The binder covers a patch of helices and adjoining loops, where aromatic side chains lie beside polar and charged ones. The target is an Lcl C-terminal domain-containing protein from Nitrospinota, and the binder is a nanobody with binding loops CDR1, CDR2 and CDR3.

Target sequence: MWIKDDSFLHFGHWINWAEAKTYIKNLNKTGFANYFDWKLPTTNELKTLYESGKVNSSQVGREMKIHIDPVFGKNGSGSLWSANENGRYNAFGVVFNTGNIFSANKYSRSRKATRGVRLILRNQ

Starting nanobody: EVQLVESGGGLVQPGRSLTLSCAASGFTISHLYVGWYRQAPGKQRELVAAIFGSFPTYADSVKGRFTISRDNAKNSIYLQMNSLRPEDTALYYCAARDLIRDGEYWGQGTQVTVSS

Co-folded model of the target and the binder:
């Protein structure tokens, strides 16, 4: 279960990786949408949002198209942070024009957002 | 100076309606998690309704009766309370939370009393 709008659509500005973690912590503290188990997505989970046959608009409009189903919020970020760290100073994420993994400094805000996710566990 | 100021509380009969208002000054609420909490005597403070982006969240006890709204031009949020019941009696607080920088702001509260 994914939050429909990314953090850029919510805040109107870019965020770094530390801010992405704080955002998710605070979603859970507030019980956003009556849930308390939001998390930063893994790179593998983010890759499930990439669909080469789908096109959505990004915040840069026609300069960059992103391959996220248009059921998600329009004009969002083309780059989303993941939960996965790359050493002490970097973290991984996914770019949605290509679906590739990036690595960037944890304090960089250069065109970075995130999107919260919930795992739905079901018993028989 | 940063303030949230609630208004619109009062004494009403069951089944009636009230609108609570909360005006923010010294900061902009448009990108914050904003909402209404209430605390009845002897009880813990509980979420009533909140709005973040375009998504409202309601406590189960108020769904269908209460509506939260935000007016970014007036830097204000509102709580329309319909079909009030005695169990809605509480001190109602406006709150705003920065989901990125671990900040929160609280008003002093406005009393709502629902009784015959």
């Amino acid at each position: 279960m994914w939050i429909k709008d990314d953090s850029f659509l919510h805040f109107g500005h870019w965020i770094n990786w530390a801010e992405a973690k704080t955002y998710i912590k605070n979603l859970n503290k507030t019980g956003f949408a009556n849930y308390f188990d939001w998390k930063l997505p893994t790179t593998n989970e983010l890759k499930t949002l990439y669909e080469s046959g789908k096109v959505n608009s990004s915040q840069v409009g026609r300069e960059m198209k992103i391959h996220i189903d248009p059921v998600f919020g329009k004009n969002g970020s083309g780059s989303l942070w993941s939960a996965n760290e790359n050493g002490r100073y970097n973290a991984f994420g996914v770019v949605f024009n290509t679906g590739n993994i990036f690595s960037a400094n944890k304090y960089s805000r250069s065109r970075k957002a995130t999107r919260g996710v919930r795992l739905i566990l079901r018993n028989q | 100076e940063v303030q949230l100021v609630e208004s619109g509380g009062g004494l009403v009969q069951p089944g009636r309606s009230l609108t609570l208002s909360c005006a923010a000054s010294g900061f902009t609420i448009s990108h914050l998690y904003v909402g209404w909490y209430r605390q009845a005597p002897g009880k813990q403070r509980e979420l009533v309704a909140a709005i973040f982006g375009s998504f409202p969240t309601y406590a189960d006890s108020v769904k269908g009766r209460f509506t939260i709204s935000r007016d970014n031009a007036k830097n204000s949020i509102y709580l329309q309370m319909n079909s009030l019941r005695p169990e809605d009696t509480a001190l109602y607080y406006c709150a705003a939370r920065d989901l990125i920088r671990d900040g929160e702001y609280w008003g002093q509260g406005t009393q709502v009393t629902v009784s015959s």

All structures and binding effects here are computed predictions, so experiments might show something different. Numbering is sequential along each chain, not by an antibody scheme. Every substitution is in the binder, and each variant is built on and compared with the baseline, the best design so far. Only an improvement is carried forward.

## G53Q

Does binding rise after G53Q?

Prediction: No, it falls. G53 in CDR2 only grazes target H10, and the glutamine variant cannot be placed reliably. A side chain may crowd this spot or alter the loop's shape.

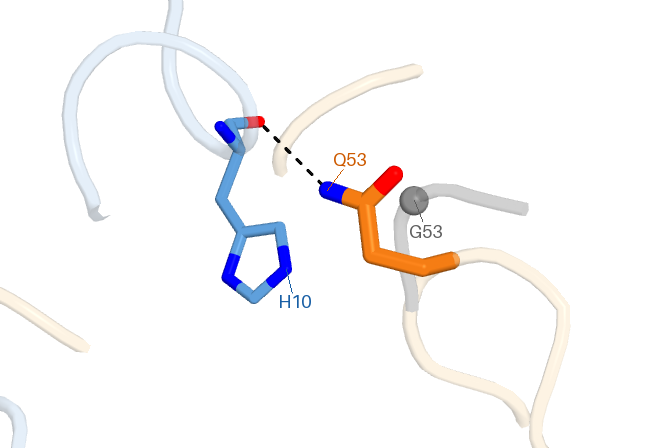
G53Q beside target H10, with the old side chain gray, the new one orange and target residues blue. Here and below, any dashes link polar atoms that lie close in one sampled model; the text goes by what most predictions agree on, which may be fewer bonds.

## D102S

Does D102S weaken or strengthen association with the target?

Prediction: It does neither. D102 in CDR3 forms a salt bridge with target K25 and a hydrogen bond to N26. Serine keeps no lasting contact, suggesting that these polar interactions bring little net benefit.

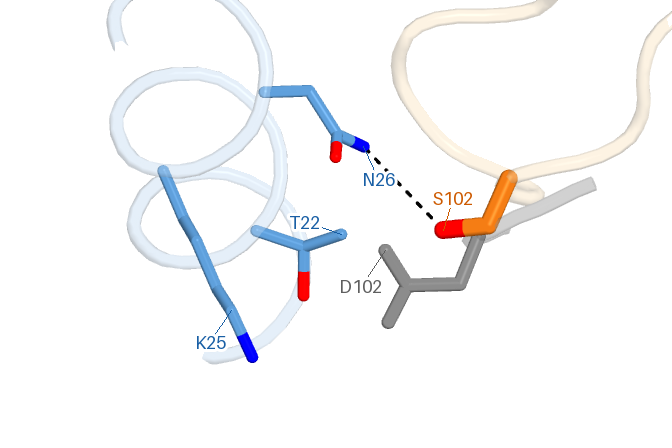
D102S with target T22, K25 and N26.

## I100Y

Does I100Y give better affinity than the baseline?

Prediction: No, poorer affinity. I100 in CDR3 rests against target F11 and E19. Tyrosine leaves the binding position uncertain, perhaps because its long, rigid ring fits poorly there.

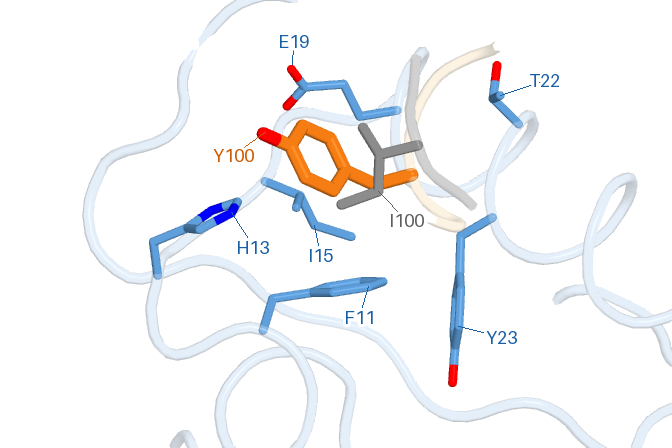
I100Y with target F11, E19 and Y23.

## F55W

Does binding rise after F55W?

Prediction: No, it stays flat. F55 in CDR2 lies against target F32, and tryptophan also reaches A33. Binder H31 loses its hydrogen bond to the target F11 backbone, possibly offsetting the added packing.

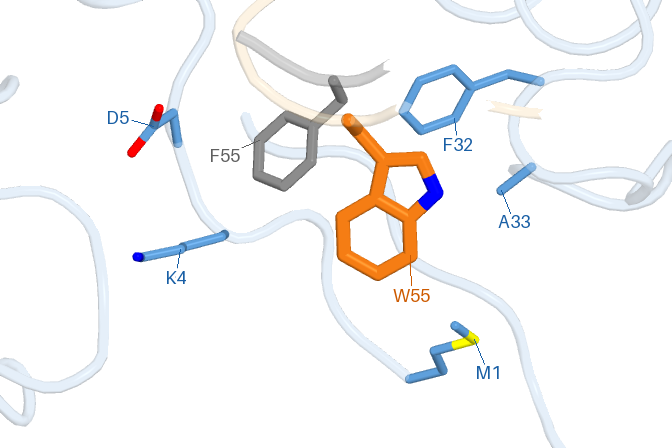
F55W with target F32 and A33.

## R97L

Does R97L weaken or strengthen association?

Prediction: It weakens it. R97 in CDR3 only brushes target K29 and T30, yet leucine yields no dependable complex. Such light contacts do not explain the loss.

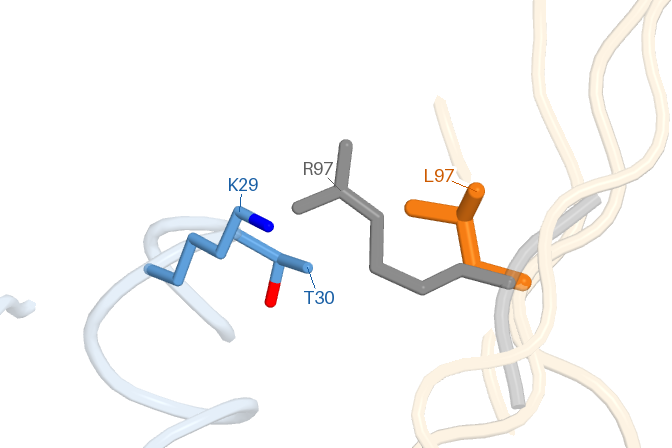
R97L with target K29 and T30.

## F52Y

Does F52Y improve on the baseline's affinity?

Prediction: No, much poorer affinity. F52 in CDR2 nestles among target H10, F11, Y23, L27 and F32, while the tyrosine variant has no reliable placement. Its added hydroxyl may crowd this largely nonpolar cluster or be buried without a partner.

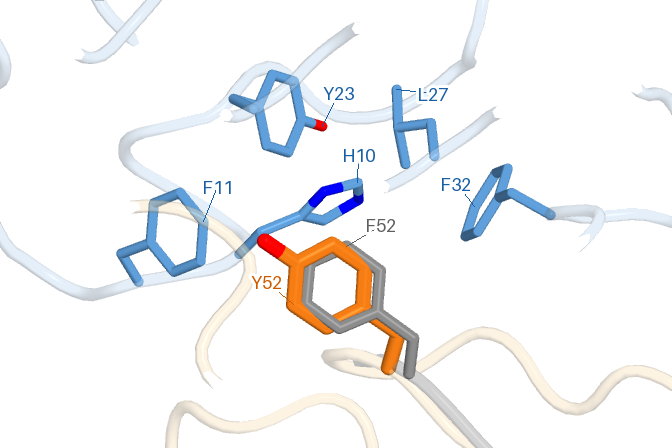
F52Y with target H10, F11, Y23, L27 and F32.

## F52Y, R97W and D102W

Does binding rise after F52Y, R97W and D102W together?

Prediction: No, it falls steeply. These alter the ring among the target's aromatics, the arginine near target K29 and the aspartate paired with target K25. No clear binding mode remains. F52Y is damaging alone, so the tryptophans' share is unknown.

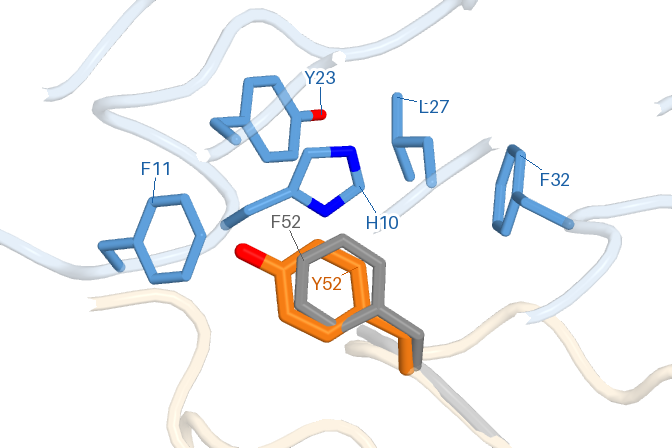
F52Y with target F11, Y23 and F32, the variant overlaid on the earlier design's pose.

## T57N

Does T57N weaken or strengthen association?

Prediction: It weakens it. T57 in CDR2 hydrogen-bonds to the backbone of target A33, and with asparagine the complex becomes uncertain. The short amide may lack the reach or angle this backbone requires.

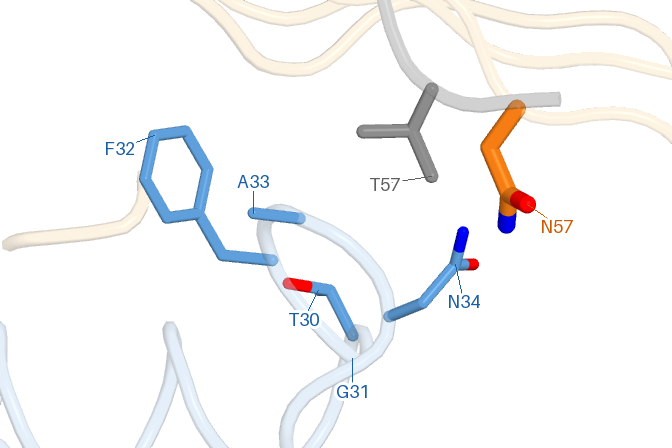
T57N with target T30 through N34.

## L99I

Does L99I give better affinity than the baseline?

Prediction: No, far poorer affinity. L99 in CDR3 presses against target F11, Y23 and N26, and its backbone hydrogen-bonds to N26. Isoleucine gives no trustworthy placement. It matches leucine in size but branches nearer the backbone, so shape is the likely problem.

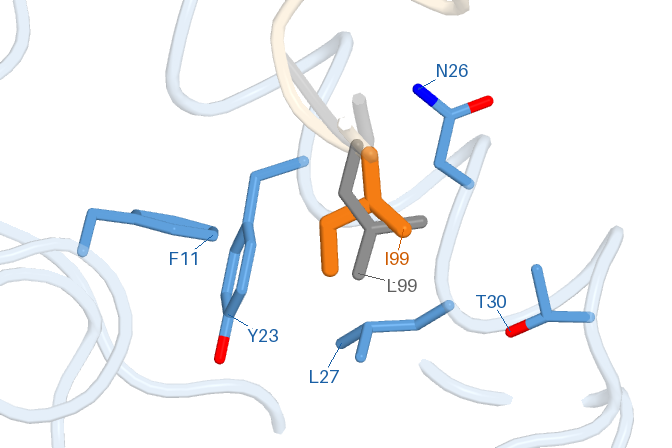
L99I with target F11, Y23 and N26.

## D102P

Does binding rise after D102P?

Prediction: No, it falls. Aspartate's links to target K25 and N26 give way to an ill-defined complex. Since serine loses those links harmlessly, proline's constraint on the backbone is the likelier cause.

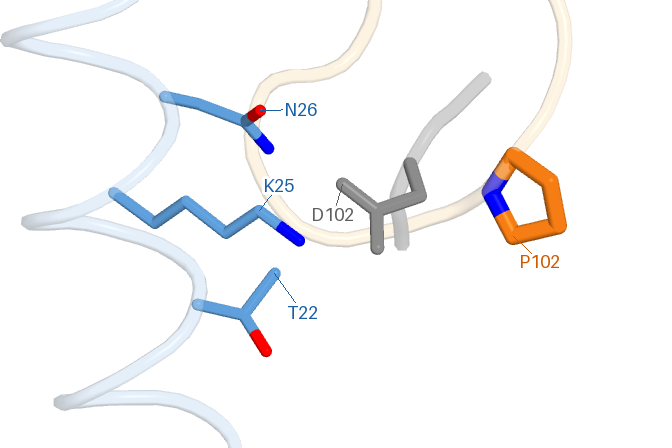
D102P with target T22, K25 and N26.

## Y33F

Does Y33F weaken or strengthen association?

Prediction: It strengthens it. This CDR1 ring still lies against target T30 but loses its hydrogen bond to that residue's backbone. Meanwhile, the backbone of binder Y58 gains one to target N34. Removing the hydroxyl may let the interface settle more favorably. Y33F joins the baseline.

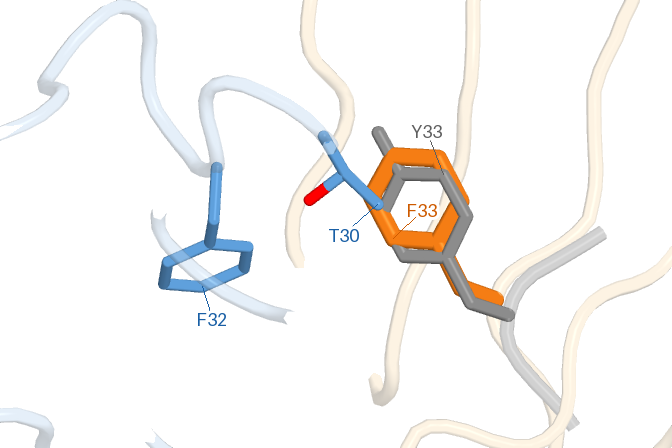
Y33F with target T30 and F32.

## T57Q

Does T57Q improve on the baseline's affinity?

Prediction: Yes, better affinity. Threonine touches target A33 and bonds to its backbone. Glutamine bonds to the backbones of both G31 and A33 and leans on F32, although binder F52 loses contact with target L27. Its extra length over asparagine may explain their opposite outcomes. T57Q is carried forward.

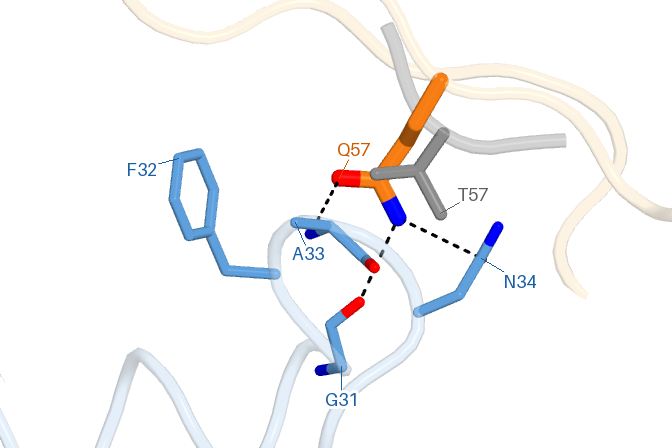
T57Q with target G31, F32 and A33.

## F33Y

Does binding rise after F33Y, with Q57 now present?

Prediction: No, it falls. Tyrosine regains its bond to the target T30 backbone but loses contact with F32. Binder Q57 gains a bond to that same backbone while losing its A33 bond and F32 packing, and binder Y58 lets go of target N34. The hydroxyl appears to disrupt more than it adds.

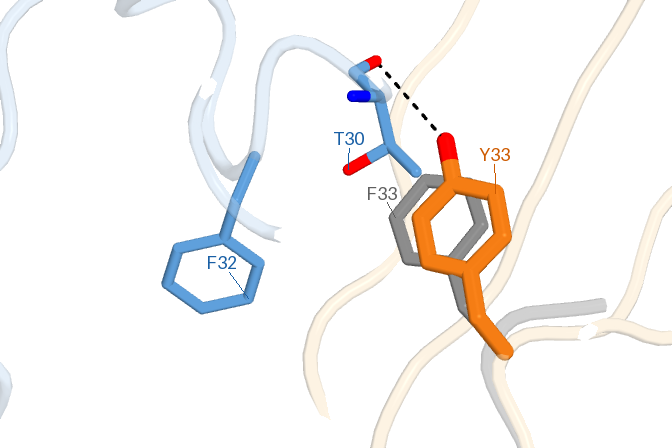
F33Y with target T30 and F32.

## F55Y

Does F55Y weaken or strengthen association?

Prediction: It does neither. The ring stays against target F32 and trades contact with A33 for K4. Together with F55W, this suggests that the position accepts various aromatics.

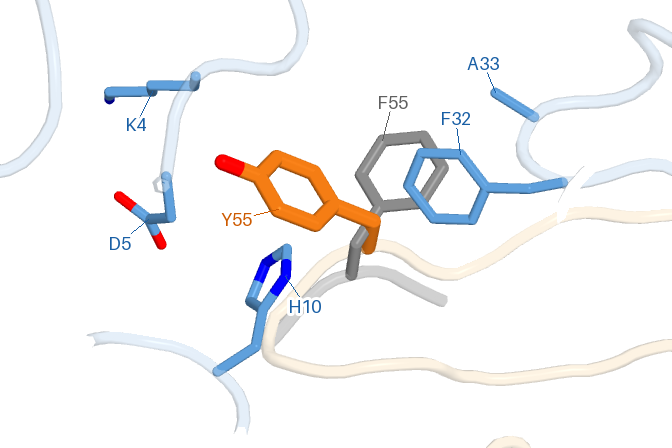
F55Y with target K4, F32 and A33.

## R97S, L99N and I100D

Do R97S, L99N and I100D together give better affinity than the baseline?

Prediction: No, far poorer affinity. In the baseline, binder R97 touches target K29, while L99 and I100 together cover target F11, E19, Y23 and N26. The variant finds no convincing arrangement. Lost hydrophobic packing and a negative charge near E19 are plausible causes, but their effects cannot be separated.

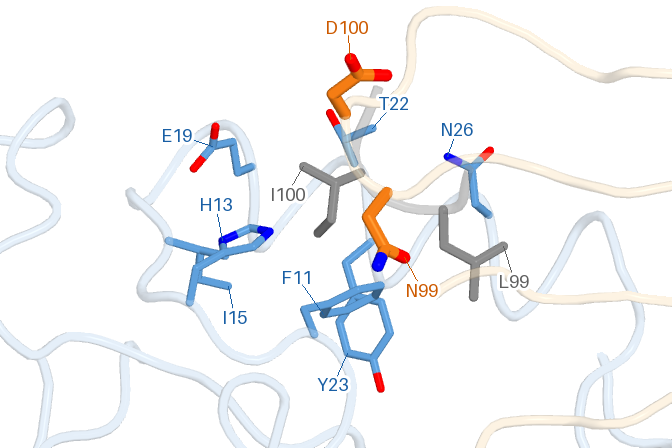
L99N and I100D with target F11, E19, Y23 and N26, the variant overlaid on the earlier design's pose.

## D102L

Does binding rise after D102L?

Prediction: No, it falls sharply. Leucine cannot reproduce aspartate's bonds to target K25 and N26, and the binder's placement becomes doubtful. Given that serine is tolerated, nonpolar bulk at this polar site probably matters more than the lost bonds.

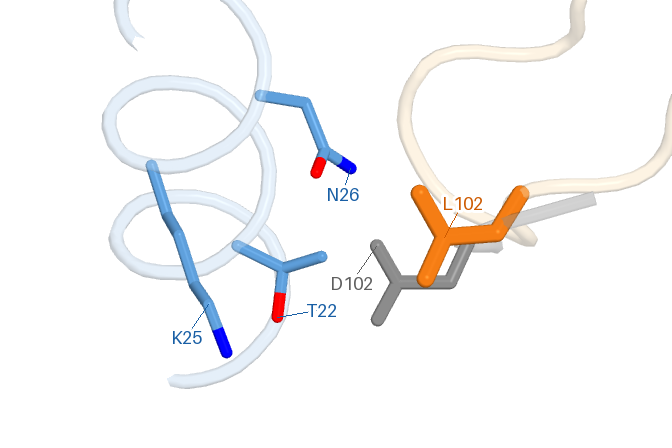
D102L with target T22, K25 and N26.

## L99F

Does L99F weaken or strengthen association?

Prediction: It strengthens it. Phenylalanine keeps leucine's contacts with target F11, Y23 and N26 and extends to L27 and T30, apparently covering the helix face more fully. Binder R97 now touches and hydrogen-bonds to target N26, and binder I100 trades target Y23 for H13. The gain comes despite binder F33 and Y58 losing their respective links to target F32 and N34. L99F enters the baseline.

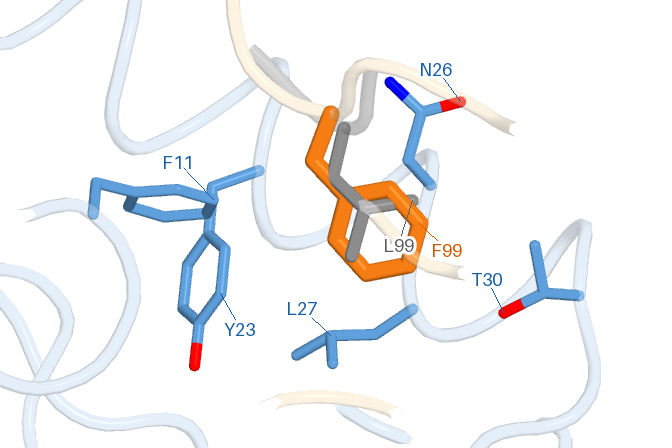
L99F with target F11, Y23, N26, L27 and T30.

## R97F

Does R97F improve on the baseline's affinity?

Prediction: No, poorer affinity. Arginine bonds to target N26 and lies against K29 despite their like charges, whereas phenylalanine touches T30 instead. Binder E104 gains a salt bridge to K29, binder Y37 bonds to the T30 backbone, and binder F55 shifts from target F32 to D5. However, binder H31 and Q57 lose their bonds to the backbones of target H10 and G31, respectively. The losses seem to outweigh the gains.

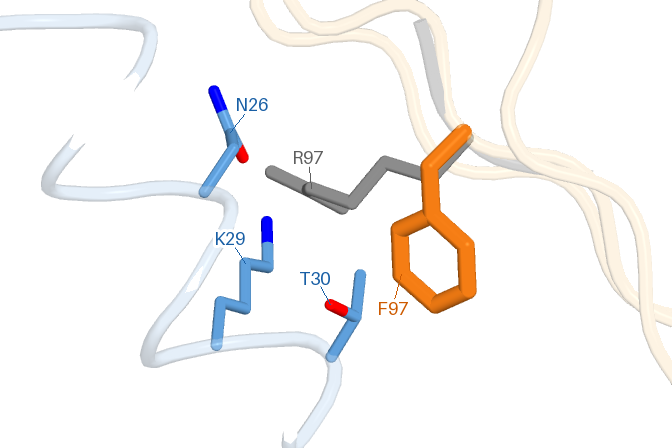
R97F with target N26, K29 and T30.

## S30E, F52T and G103I

Does binding rise after S30E, F52T and G103I together?

Prediction: Yes, it rises. The smaller T52 keeps contact with target H10, F11 and F32 but not Y23. Binder positions 30 (CDR1) and 103 (CDR3) make no lasting target contact before or after. Binder F33 now reaches target F11, binder I100 moves from F11 and H13 to I15 and Y23, and binder H31 loses its bond to the H10 backbone. Threonine may leave room for repacking, but no single substitution can be credited. All three are kept.

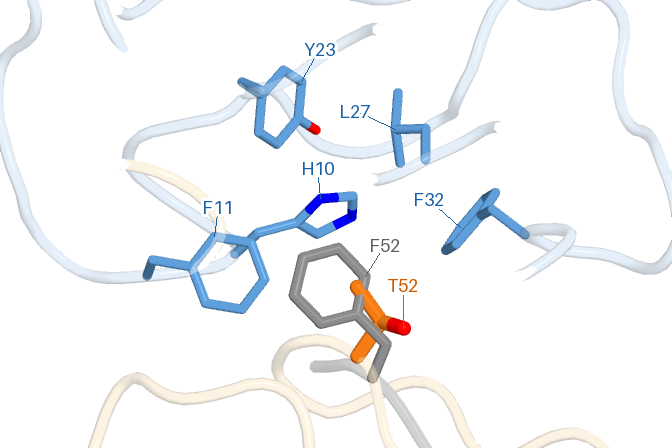
F52T with target H10, F11, Y23 and F32.

## What the predictions favor

The best design carries S30E, Y33F, F52T, T57Q, L99F and G103I. It is predicted to bind far better than the start, with a confidently modelled interface.

Final nanobody: EVQLVESGGGLVQPGRSLTLSCAASGFTIEHLFVGWYRQAPGKQRELVAAITGSFPQYADSVKGRFTISRDNAKNSIYLQMNSLRPEDTALYYCAARDFIRDIEYWGQGTQVTVSS

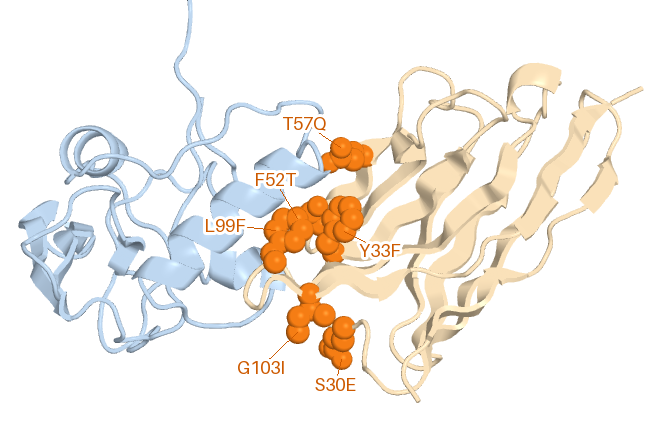
The final complex, with the target pale blue, the binder pale orange and side chains that differ from the start as orange spheres.

The predictions favor hydrophobic cover over target F11 and the helix bearing Y23, supplied by phenylalanines at binder positions 33 and 99 and isoleucine at 100. Along the target loop from G31 to A33, they favor glutamine at 57 to reach the backbone, with any of the tested aromatics at 55. Binder H31 also holds target F11, though no variant tests it.

Near target K25 and N26, the preference is polar: arginine at binder position 97 and aspartate or serine at 102. Position 52 accepts phenylalanine, or threonine when accompanied by E30 and I103.

The predictions disfavor tyrosine at binder positions 33, 52 and 100, glutamine at 53, asparagine at 57, isoleucine at 99, leucine or phenylalanine at 97, and proline or leucine at 102.